# Side-chain swaps in a nanobody against a folate-pathway kinase

The target was 2-amino-4-hydroxy-6-hydroxymethyldihydropteridine diphosphokinase from Chloroflexota, an enzyme of folate biosynthesis.

Target sequence: MIYLSLGSNLNDRFGNLQRAVDELQKHIKITALSPVFATQPWGDTDQPPFLNICVAAKSELAPHDLLDRIKTIEIEMGRQPSRHWGPRLIDIDILFYDKLVLRDEELTIPHPHLAERAFVLAPLAVIIPDFRHPQTGLSVQEMLEQVDLSSVERMVEMPFPTGHLEAV

Starting nanobody (VHH): EVQLVESGGGLVQPGGSLRLSCAASGFTFSSSSMSWVRQAPGKGLEWIGRISSSLITNYNPSLQSLVTISRDNSKNTLYLQMNSLRAEDTATYYCARWRLQHDDLDYWGQGTTVTVSS

Backbone model:
């Protein structure tokens, strides 16, 4: 079982999440989708909120092949590799790959920042509250209880990202 | 300690072809995703494409018909093949390492200049 975080804060944010899920389904078997959550931007300004979901899936792709597939999807959706140029429509991050612990120059699994990110933990806790982090032993629910949720809101009136999957 | 050194630039006539090389050292090249970027005189950076450690390639759609990216992991070398060159392809060409999970180009070469002119 693999668990992914998807986020968008540019253009048609909900449409971007739907398109990313549809592209992922061509290569992995999605088994659960979280509700959509909105995350207010830090301190700054008038930027629109991020929309975030988490995805549970089964995959026969090895971890690095999964990462390459994810980056291909992001590039095809218009993302270019630079913090200073090119629009960014979608972010797809690997949170967990079963109970694997991996760290090399290109990939760290579990994701190195997931336990500090309310916009990851809130949707993730809807689908896998009892899953334990393989390094810390904390459940997703326990990690959620340790973060500030004041900037994160569940968007109960937004349609689910894909019409082919039911929300868990 | 990470070093990227481009070579193979120079003067080429319109319609010509050129192959650029990028010699890499100071990191595990065979495990890294690599990218080519160019900058025309007085213009911004333009991403050309990338090649992953698994040989998956992606290209800027506007350049896809002109370029091919390849790598030789036994020689720690990245390549850019360019065909049917035009005057607008005159630029400095850079290789860079792409940290996929961090989504940034963290190390860059000094660049090699390509001039397309009769």
């Amino acid at each position: 079982m693999i668990y992914l975080s998807l986020g968008s804060n540019l253009n048609d944010r909900f449409g971007n999440l739907q398109r990313a899920v549809d592209e992922l389904q061509k290569h992995i078997k999605i088994t659960a989708l979280s509700p959509v959550f909105a995350t207010q931007p830090w301190g700054d300004t008038d930027q629109p909120p991020f929309l975030n979901i988490c995805v549970a899936a089964k995959s026969e792709l090895a971890p690095h092949d999964l990462l390459d597939r994810i980056k291909t999807i992001e590039i095809e959706m218009g993302r270019q590799p630079s913090r200073h140029w090119g629009p960014r429509l979608i972010d797809i991050d690997i949170l967990f790959y079963d109970k694997l612990v991996l760290r090399d120059e290109e990939l760290t699994i579990p994701h190195p920042h997931l336990a500090e990110r309310a916009f990851v933990l809130a949707p993730l806790a809807v689908i896998i509250p009892d899953f334990r982090h393989p390094q810390t032993g904390l459940s997703v629910q326990e990690m959620l209880e340790q973060v500030d949720l004041s900037s994160v809101e569940r968007m109960v009136e937004m349609p689910f990202p894909t019409g082919h999957l039911e929300a868990v | 300690e990470v070093q990227l050194v481009e070579s193979g630039g120079g003067l080429v006539q319109p319609g010509g072809s050129l192959r650029l090389s990028c010699a890499a050292s100071g990191f595990t090249f065979s495990s890294s995703s690599m990218s080519w970027v160019r900058q025309a005189p007085g213009k911004g950076l333009e991403w050309i494409g990338r090649i992953s450690s698994s040989l998956i390639t992606n290209y800027n759609p506007s350049l896809q018909s002109l370029v091919t990216i390849s790598r030789d992991n036994s020689k720690n070398t990245l390549y850019l093949q360019m065909n049917s060159l035009r005057a607008e392809d005159t630029a400095t060409y850079y290789c860079a390492r792409w940290r996929l999970q961090h989504d940034d180009l963290d190390y860059w070469g000094q660049g090699t200049t390509v001039t397309v002119s009769s």

The site combined a helical face of the target (L67, D68, K71, T72, E74, I75), the following loop (R79, Q80, P81) and the stretch from E105 to T108. Numbering runs sequentially along each chain. All structures and binding effects here came from computation, and none was measured.

## Step 1: W98F/D103H/L105E

W98F/D103H/L105E made predicted binding weaker than that of the starting design, which remained the current lead. In the binder's CDR3, W98 had rested against target I75 and P81, D103 had formed a salt bridge with target R79, and L105 had touched target P81. The variant could not be placed reliably, so its contacts offered no explanation.

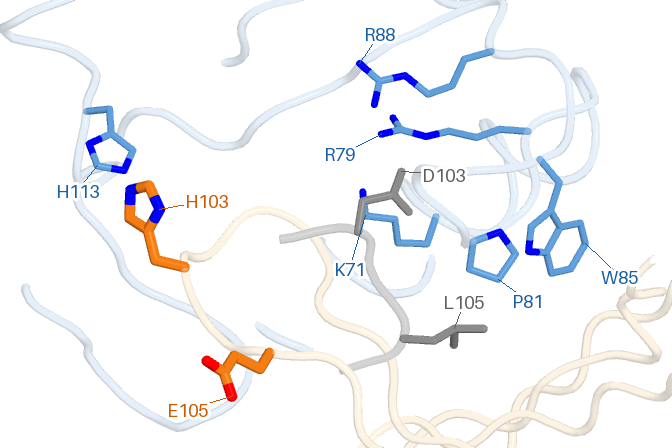
D103H and L105E laid onto the earlier design's pose near target R79 and P81, with old side chains gray, new ones orange and target residues blue. Here and below, any dashes link polar atoms that lie close in one sampled model; a bond that most other predictions lack is treated as absent in the text.

## Step 2: S32R/R50N/D103W

For S32R/R50N/D103W, the computed result was a large gain, and it became the current lead. Where binder D103 had engaged only target R79, W103 spread across target K71, E74, I75, R79, Q80 and P81, hydrogen-bonding to E74. In CDR1, R32 added a salt bridge to target E105. In CDR2, N50 gave up the arginine's bonds to target D68 and T72, while binder N58 picked up a hydrogen bond to T72. A broad indole ring spanning helix and loop plausibly helped, although this step did not separate the three swaps.

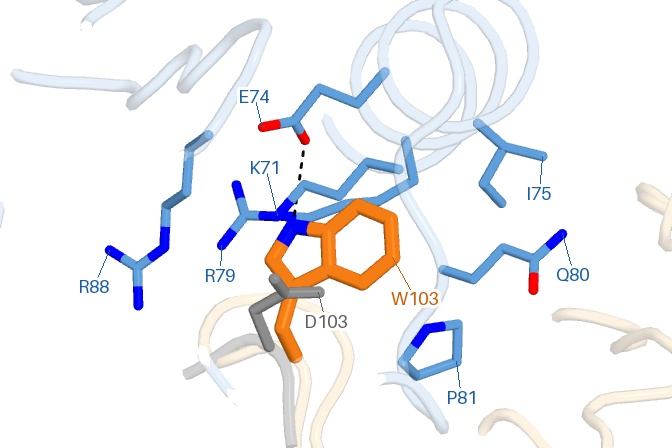
D103W among target K71, E74, I75, R79, Q80 and P81.

## Step 3: L100P

What L100P did to modelled binding was improve it, and the swap was kept. In CDR3, proline preserved leucine's contacts with target L67 and K71, including the backbone hydrogen bond to K71, and also reached target E106. Binder R32 and S33 gained polar contacts with that glutamate. Proline restricts the backbone and may have steadied a suitable loop shape.

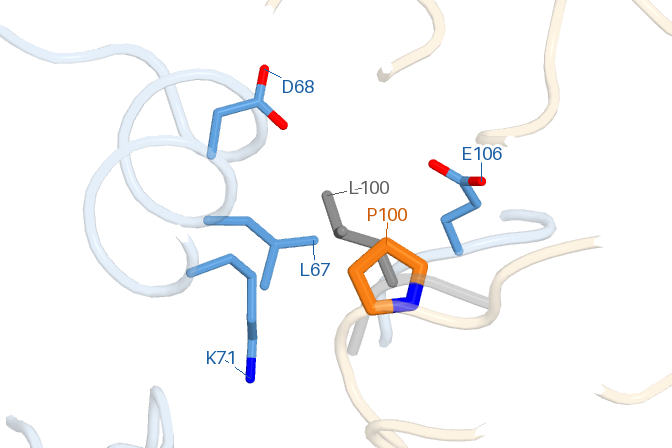
L100P beside target L67, D68, K71 and E106.

## Step 4: T28P/R32S/W98F

T28P/R32S/W98F on the target: a predicted improvement, carried forward as the current lead. In CDR1, P28 settled against target E105, which threonine had only grazed. Restoring binder S32 removed a salt bridge to target E106, but binder S53 now hydrogen-bonded to that residue. Target E105 lost a bond to binder S31 and paired with binder R97. F98, like the tryptophan before it, lay against target P81. The gain may have reflected this rearrangement around the glutamates, with no single swap clearly responsible.

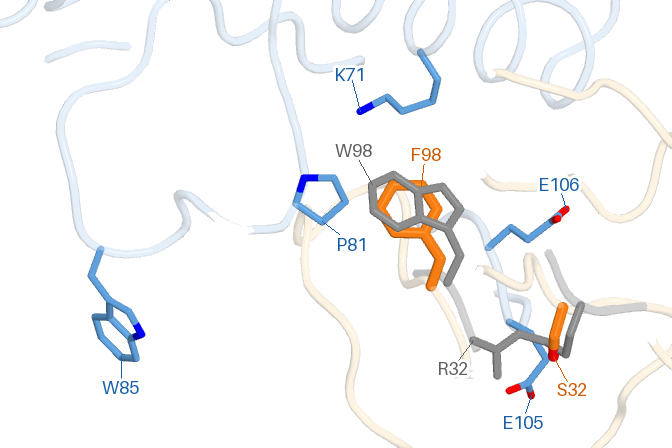
R32S and W98F with target P81, E105 and E106.

## Step 5: S33R

For this binder, S33R greatly hindered predicted binding and was dropped. The CDR1 serine had hydrogen-bonded to target E106 through both backbone and side chain. Arginine kept the backbone bond and formed salt bridges with target D68 and E106, but binder S53 lost its hold on E106. Complementary charge apparently could not replace a close network of small polar groups.

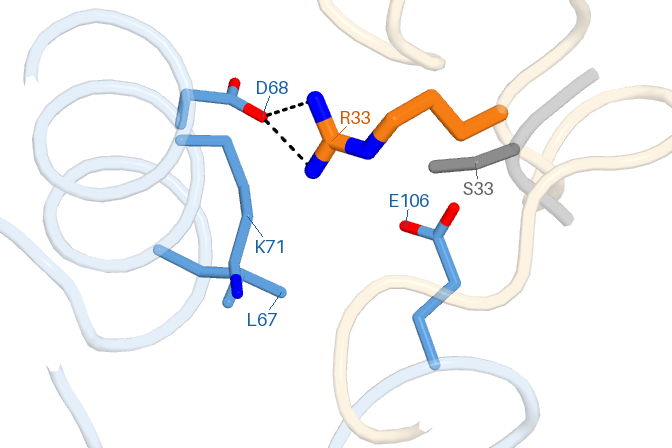
S33R near target D68, K71 and E106.

## Step 6: N58S

N58S made computed binding much weaker, leaving the current lead unchanged. The CDR2 asparagine had hydrogen-bonded to target T72 and lain against both T72 and I75. Serine retained only the I75 contact, probably because it was too short to reach the threonine.

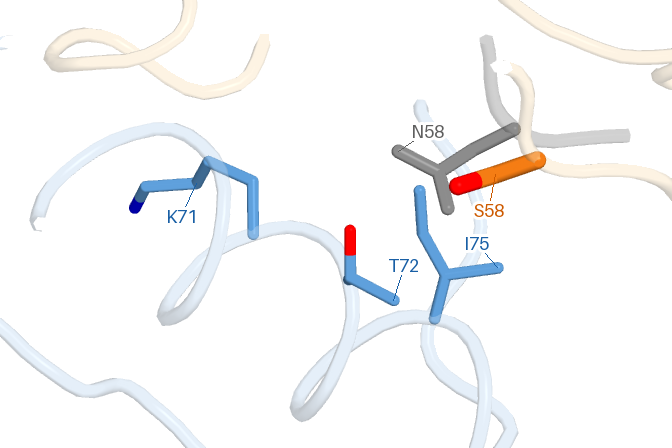
N58S beside target K71, T72 and I75.

## Step 7: W103L

Binding was modelled for W103L, and the result was a large loss relative to the current lead. Leucine still touched target R79 and P81, but lost Q80 and the helix residues K71, E74 and I75. This single swap showed how much binder W103 mattered. Hydrophobicity alone seemed insufficient, since leucine has neither the indole's breadth nor an NH to offer target E74.

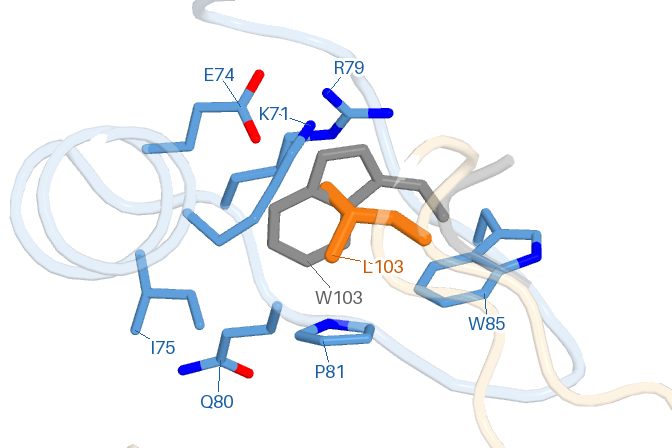
W103L among target K71, E74, I75, R79 and P81.

## Step 8: P28T/P100Q/W103D

What P28T/P100Q/W103D did to expected binding was reduce it sharply, and it was set aside. Binder T28 only brushed target E105, while Q100 exchanged contact with target E106 for a hydrogen bond to target D68. Binder D103 formed salt bridges with target K71, R79 and R88, but lacked the ring's contacts with E74, I75 and Q80. Ion pairs carry a cost in shed water and may not have repaid the lost packing.

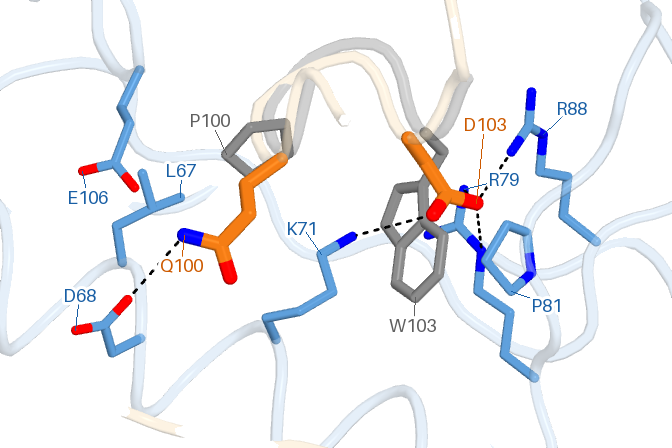
W103D and P100Q with target D68, K71, R79 and R88.

## Step 9: D104K

D104K on the target: a predicted impairment, so it was not kept. Neither side chain at this CDR3 position made lasting contact with the target. Binder R99 gained salt bridges to target E105 and E106, while binder R97 and S53 lost their bonds to those residues. The effect appeared indirect, perhaps because the charge reversal repositioned neighboring arginines.

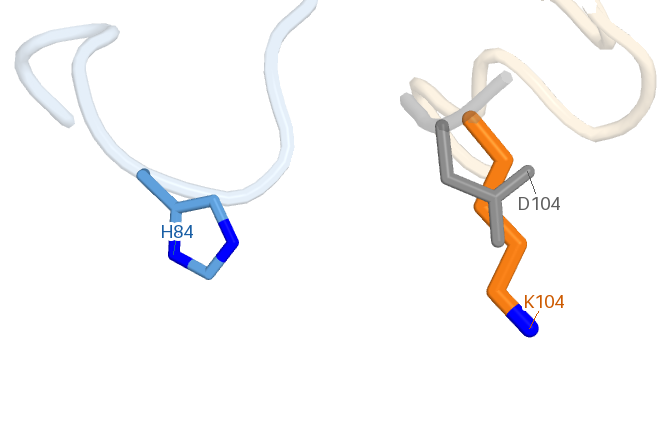
D104K with target H84.

## Step 10: P28N/F98D/W103D

For this binder, P28N/F98D/W103D strongly hindered modelled binding and was discarded. Binder N28 still met target E105, but D98 lost phenylalanine's contact with target P81, as did framework W47. Binder D103 paired with target K71 and R88, yet sat close to target E74, D91 and D93. Charge repulsion and lost aromatic packing could both have contributed.

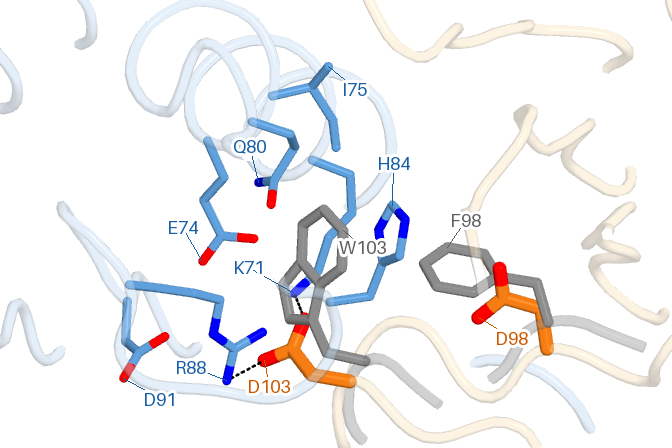
W103D and F98D near target K71, E74, R88 and D91.

## Step 11: P28T/L55G/W103D

P28T/L55G/W103D made predicted binding much weaker than that of the current lead. Binder T28 barely reached target E105, and position 55 in CDR2 had no stable contact before or after. Binder D103 offered just a salt bridge to target R88. Given step 7, losing the tryptophan was the likeliest cause.

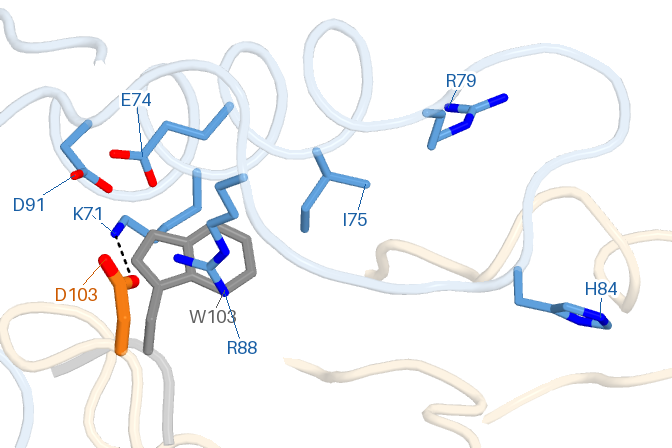
W103D with target K71, E74, R79 and R88.

## Step 12: P28T/N50R/W103D

For P28T/N50R/W103D, the computed result was a large loss against the current lead. All three swaps restored starting residues. Binder R50 recovered its salt bridge to target D68 and hydrogen bond to target T72. However, T28 left target E105, D103 merely skimmed target K71, and binder S53 released target E106. The recovered bonds apparently did not offset these losses.

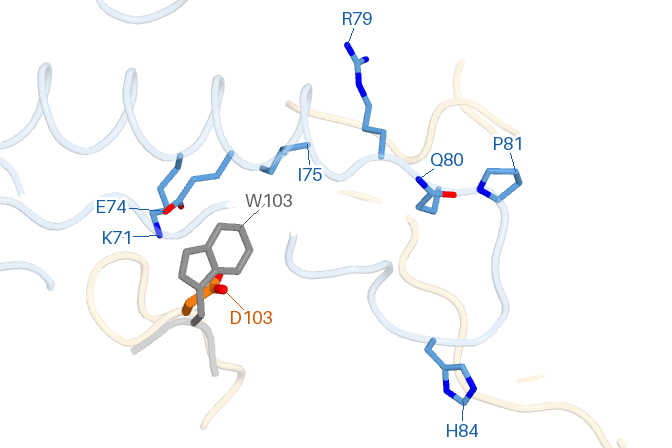
W103D near target K71, E74, I75 and R79.

## Step 13: S31D/S52G/Y59R

S31D/S52G/Y59R greatly reduced expected binding, and the current lead stood. In CDR1, D31 placed a negative charge against target E105. In CDR2, G52 lost serine's hydrogen bond to target D68, although binder S54 gained one, and R59 lost tyrosine's faint contact with target I75. The added acid or the missing hydroxyl might have been responsible, but neither was tested alone.

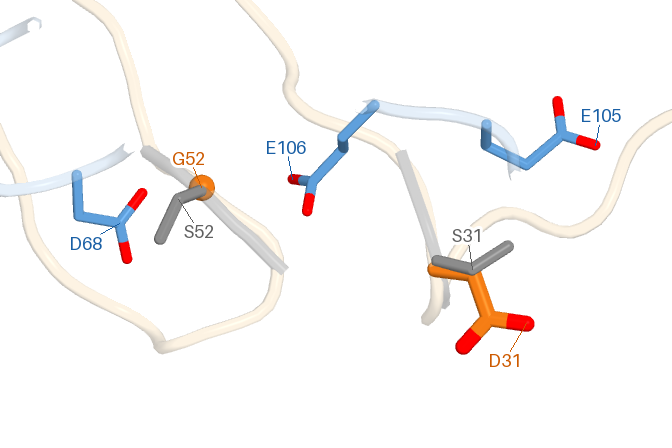
S31D and S52G with target D68, E105 and E106.

## Step 14: P100W

P100W on the target: a large predicted impairment, so proline stayed. Tryptophan touched target L67, K71 and I75 and hydrogen-bonded to D68. This position lost its backbone bond to target K71 and its contact with target E106, though binder Q101 gained a backbone bond to K71. Binder S33 also lost a bond to target E106. The bulky ring probably disturbed a fit that proline supported.

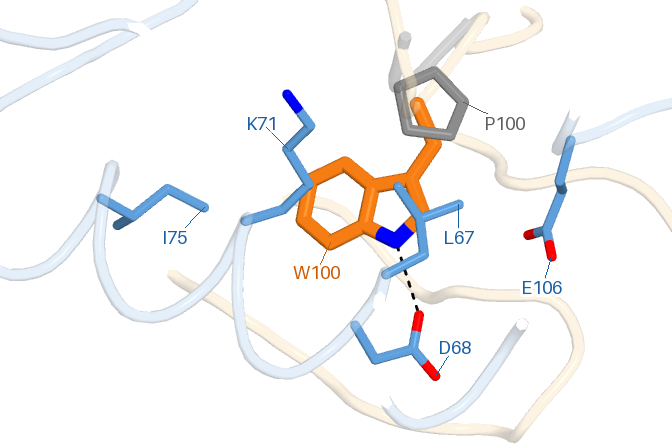
P100W among target L67, D68, K71, I75 and E106.

## Step 15: S53W/I56P/R97K

For this binder, S53W/I56P/R97K severely hindered computed binding and was dropped. In CDR2, S53 had bonded to target E106 and I56 had leaned on target D68, while R97 in CDR3 had paired with target E105. No dependable model of the complex emerged, so the cause remained unresolved.

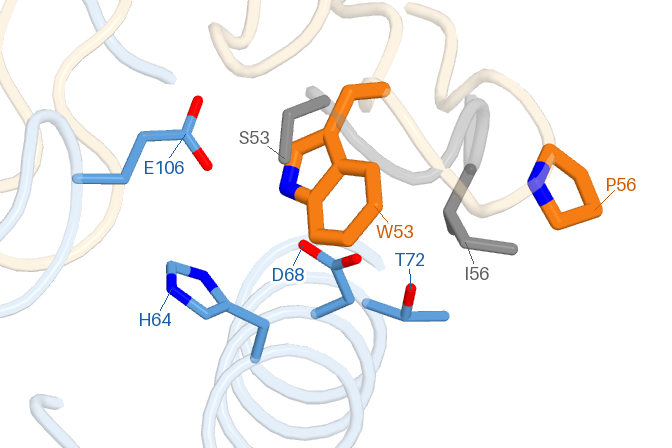
S53W and I56P with target H64, D68, T72 and E106.

## Step 16: S32Y/S52G/R97K

S32Y/S52G/R97K made predicted binding much weaker and was not retained. Binder S32 had lightly touched target E105 and E106, S52 had bonded to target D68, and R97 had bridged to target E105. The variant's placement was too uncertain to interpret. S52G and R97K had each appeared in another losing combination, but never alone.

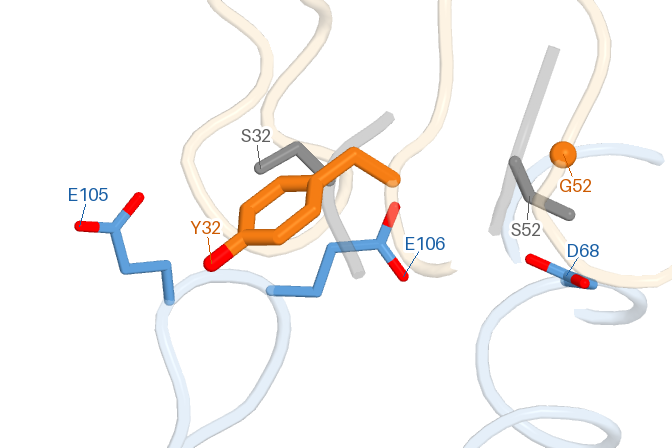
S32Y and S52G with target D68, E105 and E106.

## The resulting design

The best design came from step 4 and carried T28P/R50N/W98F/L100P/D103W relative to the start. Its predicted binding was far better than the starting design's, and its interface was modelled with confidence.

Final sequence: EVQLVESGGGLVQPGGSLRLSCAASGFPFSSSSMSWVRQAPGKGLEWIGNISSSLITNYNPSLQSLVTISRDNSKNTLYLQMNSLRAEDTATYYCARFRPQHWDLDYWGQGTTVTVSS

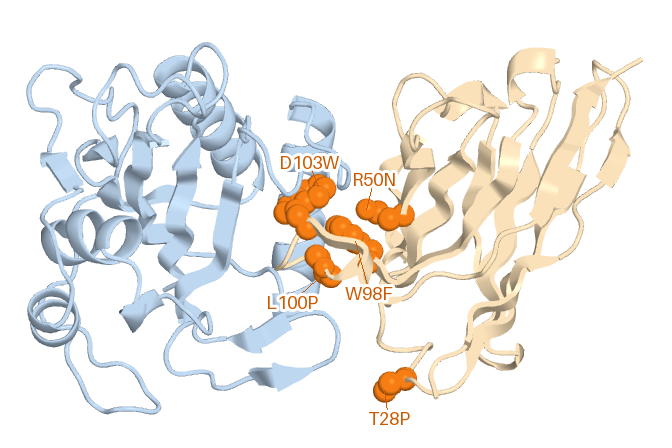
The whole final complex, with the target pale blue, the binder pale orange and side chains that differ from the start as orange spheres.

## What this target wants from a binder

The predictions favored tryptophan at binder position 103, covering the target from K71 to P81 and hydrogen-bonding to E74. They preferred proline to leucine or tryptophan at position 100, against target L67 and K71, and asparagine to serine at position 58, reaching target T72.

At the target's acidic residues, the favored design used small hydrogen-bonding side chains: binder S33 and S53 for target E106, and binder S52 for target D68. Binder P28 and R97 met target E105, binder W47, F98 and L105 surrounded target P81, and binder Q101 engaged target L107 and T108. Of these, only S33 was tested alone.

The predictions argued against shrinking binder position 103, adding bulk at 33 or 100, and reversing the charge at 104. New salt bridges did not rescue variants that gave up the tryptophan's packing or the serine network around target E106.